User: The target is a bacterial deoxyuridine 5'-triphosphate nucleotidohydrolase: MNIPITGDERNITYAHEGDAGADLRSVEDTIITPNSRILVHTGLHMAIPSGYVGMVCPRSGFALKQGVTVLNAPGIVDSGYRGEVGVILLNTSEQTVTVHKGDRIAQMVFVPYVHMAFEHVESLPETDRGEGGFGSTGKE

The starting binder has 63 residues: MEEYSVPTKDLDDTNGLTKKELIKKLKKILKKQGYDIDEKDIEKALKNMEVDKNGNLILILIR

How does it sit?

Reply: It lies across target strands and loops around D29–P34 and E94–H100. In a binder loop, N15 hydrogen-bonds to target T98, while the G16 and L17 backbones bond to target T96. Binder L11, L22, M49 and L57 rest against target I31. Every structure and binding effect here is computed, not measured.

User: Does L11I with T14V hurt binding?

Reply: No, it is predicted to help, and this candidate becomes the parent. I11 keeps leucine's contact with target I31 and adds D29. V14 settles against I31, which threonine only grazed, plausibly because a methyl suits that greasy side chain better than a hydroxyl. Binder D12 also gains a hydrogen bond to target H100. Neither mutation can claim the credit alone.

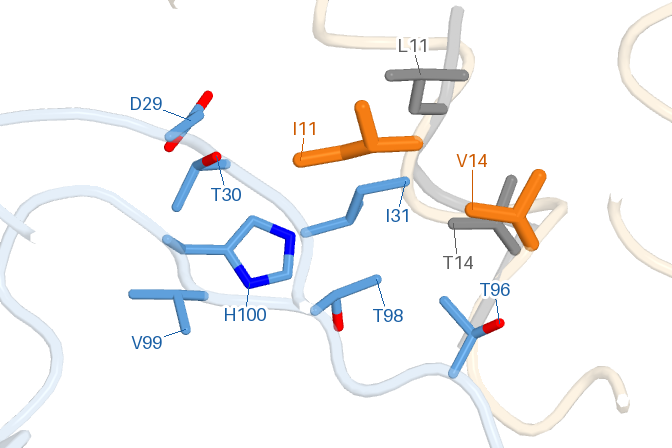
L11I and T14V near target D29, I31 and H100, with old side chains gray, new ones orange and target residues blue. In every panel, a dashed line is a polar contact in that particular model; a bond that most other predictions lack is treated as absent in the text.

User: Could T18N with L22H cost the binder some grip?

Reply: Yes, the predicted grip loosens greatly. The binder adopts another pose, with H22 giving up leucine's packing on target T33, and N18 leaving the P34 area to brush target E28.

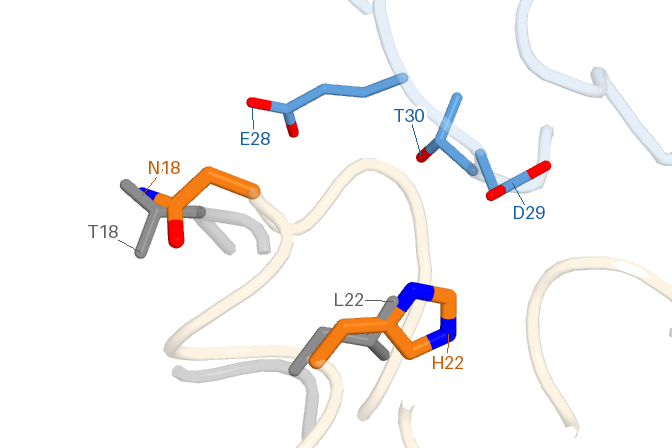
T18N and L22H, with the parent overlaid, near target E28, D29 and T30.

User: Can you tell me whether N15F improves or worsens binding?

Reply: It worsens predicted binding sharply, leaving no reliable pose. Asparagine's amide bonds to both the backbone and side chain of target T98, which a phenyl ring cannot do.

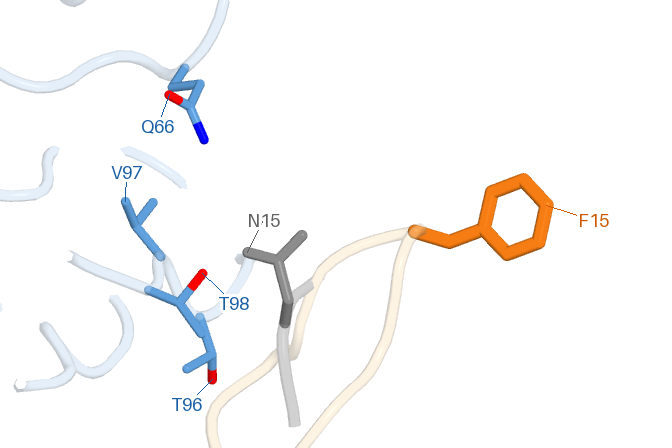
N15F overlaid on the parent's pose near target T96 and T98.

User: Does P7E with E50R hurt binding?

Reply: No, the prediction improves, and both are carried forward. Neither position touches the target steadily before or after, and binder L22 slips off target T33, so the contacts don't explain the gain.

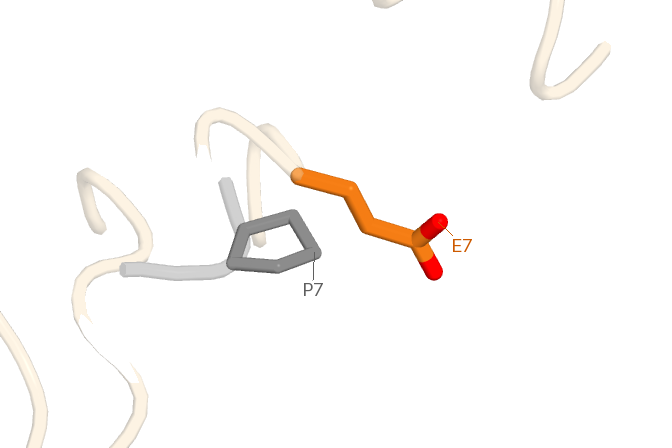
P7E, with the parent overlaid and no target residue close enough to draw.

User: Could N15F cost this new parent some grip?

Reply: Yes, the modelled grip loosens greatly. F15 does lie against target T98, but the hydrogen bonds are gone, suggesting that packing cannot replace them.

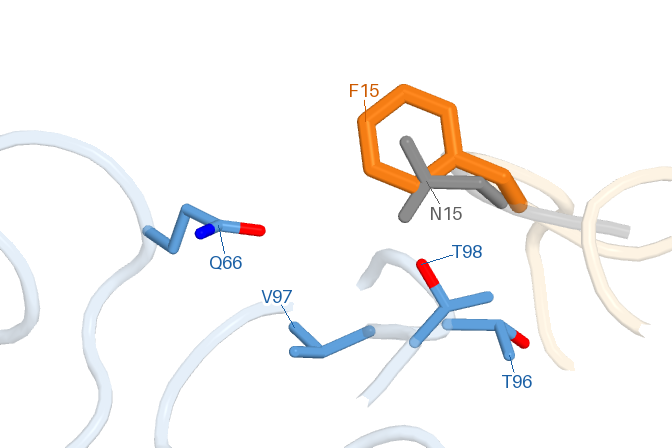
N15F near target Q66, T96 and T98.

User: Does I11A with D12Y improve or worsen binding?

Reply: It worsens it in the prediction. I11 by now covers target D29, I31, T98 and H100, while little alanine holds none of them. Y12 leans on T98 and H100 but loses aspartate's hydrogen bond. Either loss could matter.

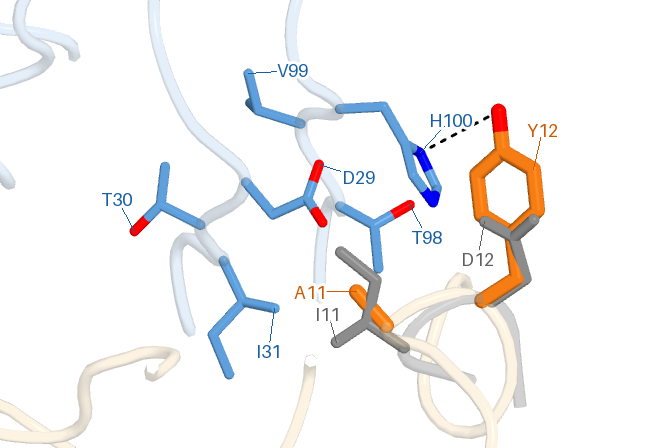
I11A and D12Y near target I31, T98 and H100.

User: Does N15F with T18N hurt binding?

Reply: Yes, badly, by the computation. F15 again trades hydrogen bonds to target T98 for packing, which probably suffices to explain it. N18, like threonine, only skims target P34 and E94.

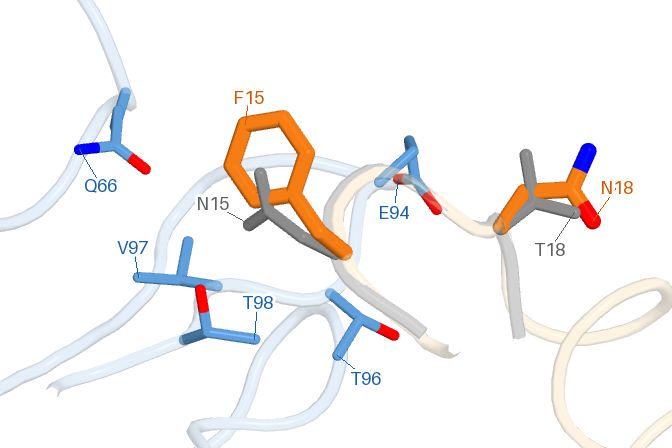
N15F and T18N near target E94, T96 and T98.

User: Could V14N with K19E cost some grip?

Reply: Yes, the expected grip is far weaker, with no dependable pose. A polar amide replaces the valine against target I31, and a negative charge replaces lysine near target E94. Both are plausible mismatches.

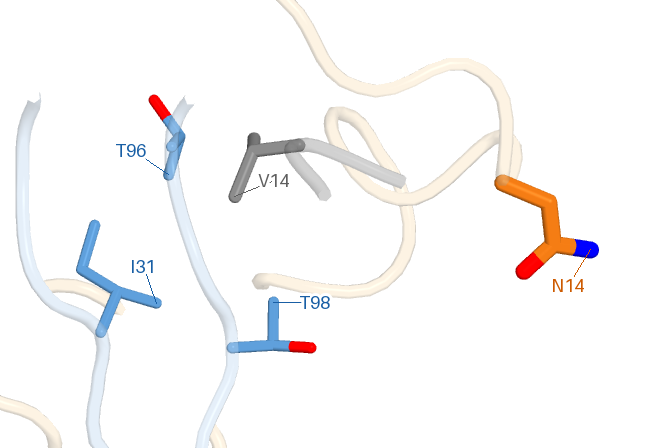
V14N overlaid on the parent's pose near target I31, T96 and T98.

User: Can you tell me whether L22Y improves or worsens binding?

Reply: Predicted binding is much worse, and the placement becomes uncertain. L22, in the binder's first helix, only brushes target T33 and T96. A ring may be too bulky there, or may disturb the binder's own fold.

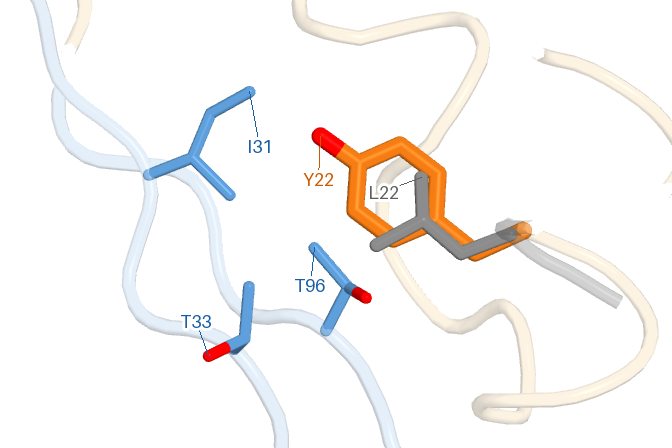
L22Y near target I31, T33 and T96.

User: Does L17G with V51N hurt binding?

Reply: Yes, the predicted loss is large, and no convincing pose emerges. Glycine may loosen the backbone that bonds to target T96, while asparagine replaces a strand-friendly valine resting on target D29 and T30.

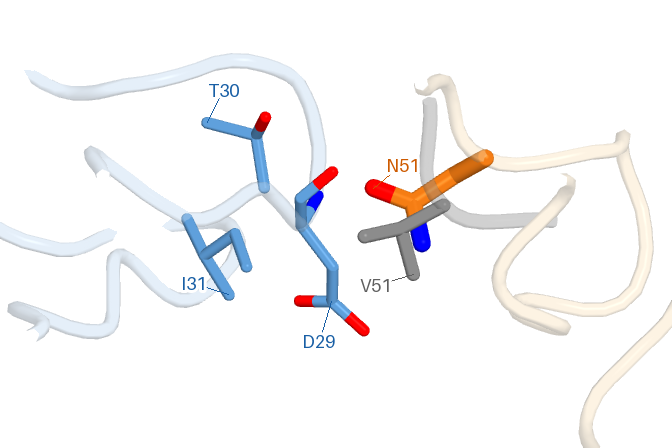
V51N overlaid on the parent's pose near target D29, T30 and I31.

User: Could I11L with L17F cost some grip?

Reply: Yes, a great deal in the model. L11 only grazes target I31 and T98, and binder D12 loses its bond to target H100. F17 keeps the backbone bonds to T96, so the visible loss centers on position 11, though the ring may contribute.

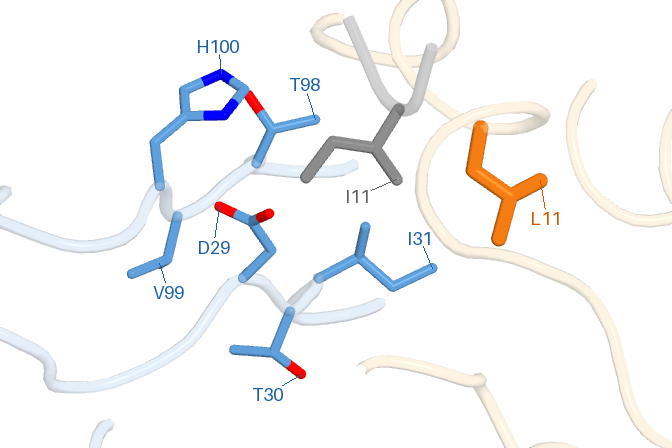
I11L near target I31, T98 and H100.

User: Does I11D with K19M improve or worsen binding?

Reply: It worsens the computed binding. M19 sits closer against target P34 than lysine does, but D11 loses all of isoleucine's steady contacts. A carboxylate probably fits poorly between target I31 and the acidic D29.

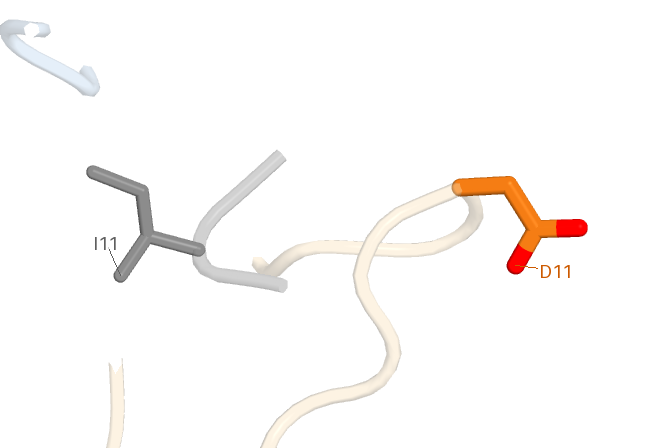
I11D, with the parent overlaid and no target residue close enough to draw.

User: Does G16Y with L17F hurt binding?

Reply: Yes, predicted binding falls steeply. Both positions lose their backbone bonds to target T96, and the rings meet target I38 in a different pose. Glycine may allow a loop shape that tyrosine resists.

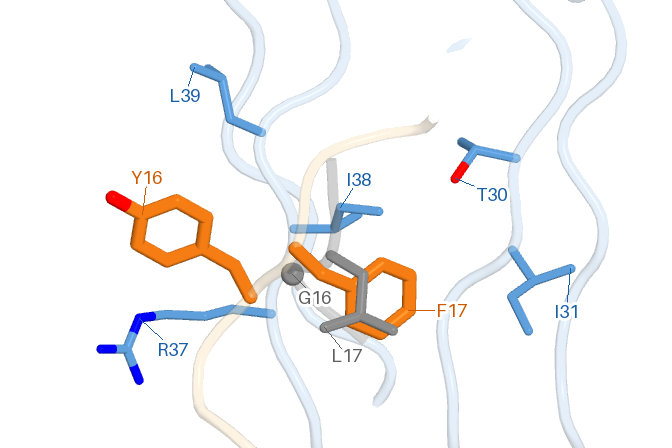
G16Y and L17F, with the parent overlaid, near target I31 and I38.

User: Could L22F with V51I cost some grip?

Reply: Yes, the modelled grip is much looser. F22 presses on target I31 and T33, more than leucine does, while I51 keeps target T30 but loses D29. Added contact evidently need not mean a better fit.

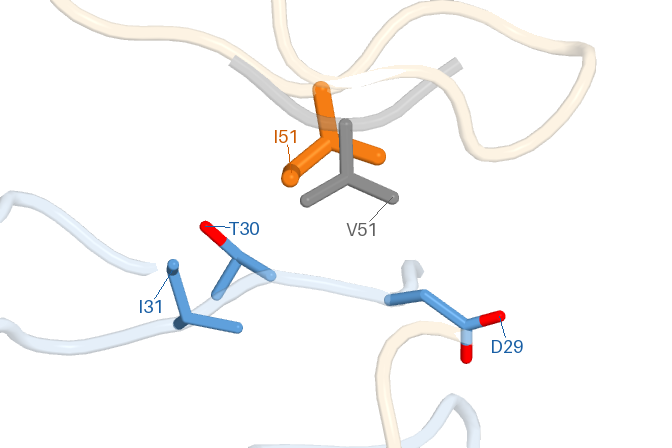
V51I near target D29, T30 and I31.

User: Can you tell me whether L57I improves or worsens binding?

Reply: It improves predicted binding and joins the parent. Isoleucine touches target I31 more lightly than leucine, so contacts don't account for the gain. Its branching near the backbone may suit this binder strand.

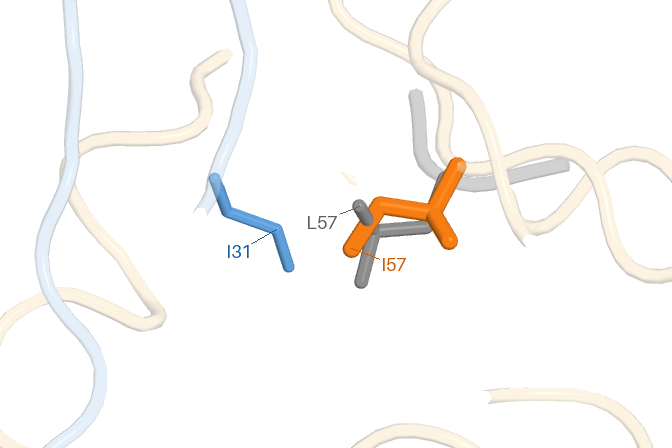
L57I beside target I31.

User: Does I42V with N56D hurt binding?

Reply: No, predicted binding is essentially unchanged, and the parent stays. Position 42 in the binder's second helix and 56 in a strand have no lasting target contact before or after.

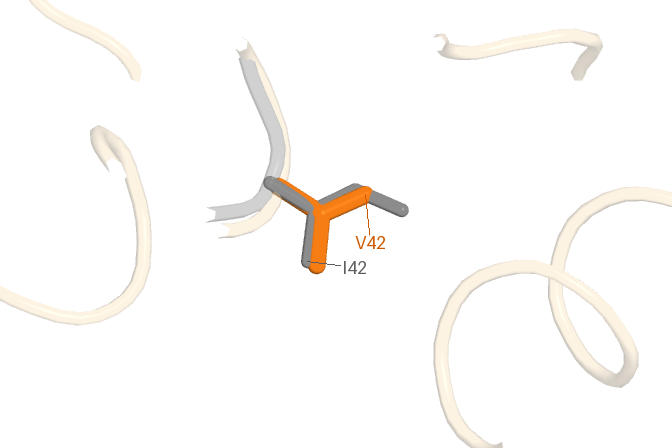
I42V, with no target residue close enough to draw.

User: Could D12L with T18Y cost some grip?

Reply: Yes, the expected grip weakens greatly, without a trustworthy pose. Leucine cannot make aspartate's hydrogen bond to target H100, and tyrosine may crowd the spot where threonine skims target P34, E94 and T96.

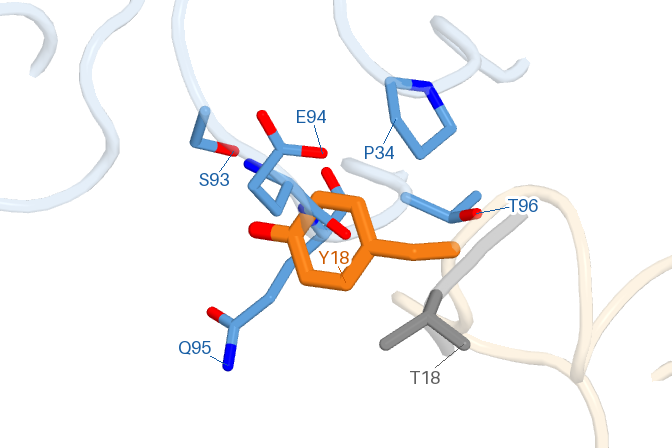
T18Y overlaid on the parent's pose near target P34, E94 and T96.

User: Which design comes out best?

Reply: The one carrying P7E, L11I, T14V, E50R and L57I: MEEYSVETKDIDDVNGLTKKELIKKLKKILKKQGYDIDEKDIEKALKNMRVDKNGNIILILIR

It is predicted to bind far better than the start, with a confidently modelled interface.

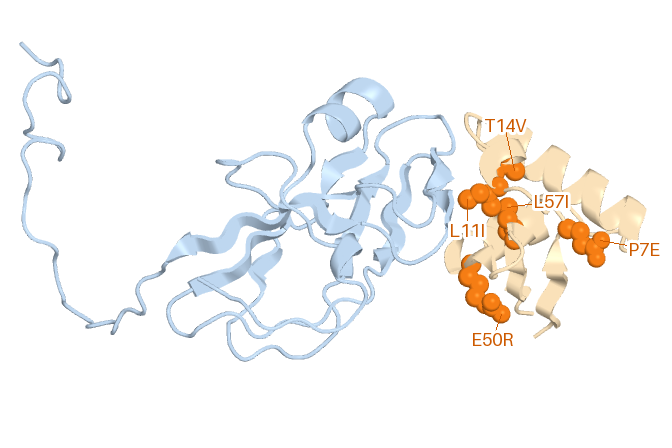
The final complex, with the target pale blue, the binder pale orange and side chains that differ from the start as orange spheres.

User: What does this target want from a binder?

Reply: The predictions favor a loop that hydrogen-bonds along the target's T96–H100 stretch. The clearest side-chain requirement is binder N15, whose amide meets target T98. Binder G16 and L17 offer their backbone to target T96, and D12 offers a carboxylate to target H100.

Beside these, they favor modest aliphatic side chains: binder I11 across target D29–I31, T98 and H100, V14 and M49 on target I31, V51 on target D29 and T30, and L22 on target T33. Isoleucine is preferred to leucine at binder position 57.

They disfavor phenylalanine at binder position 15 and tyrosine at 22, each tested alone. Evidence from paired mutations is less certain, but it argues against other rings at 12, 16, 17, 18 and 22, a tiny or acidic residue at 11, and polar replacements for the valines at 14 and 51.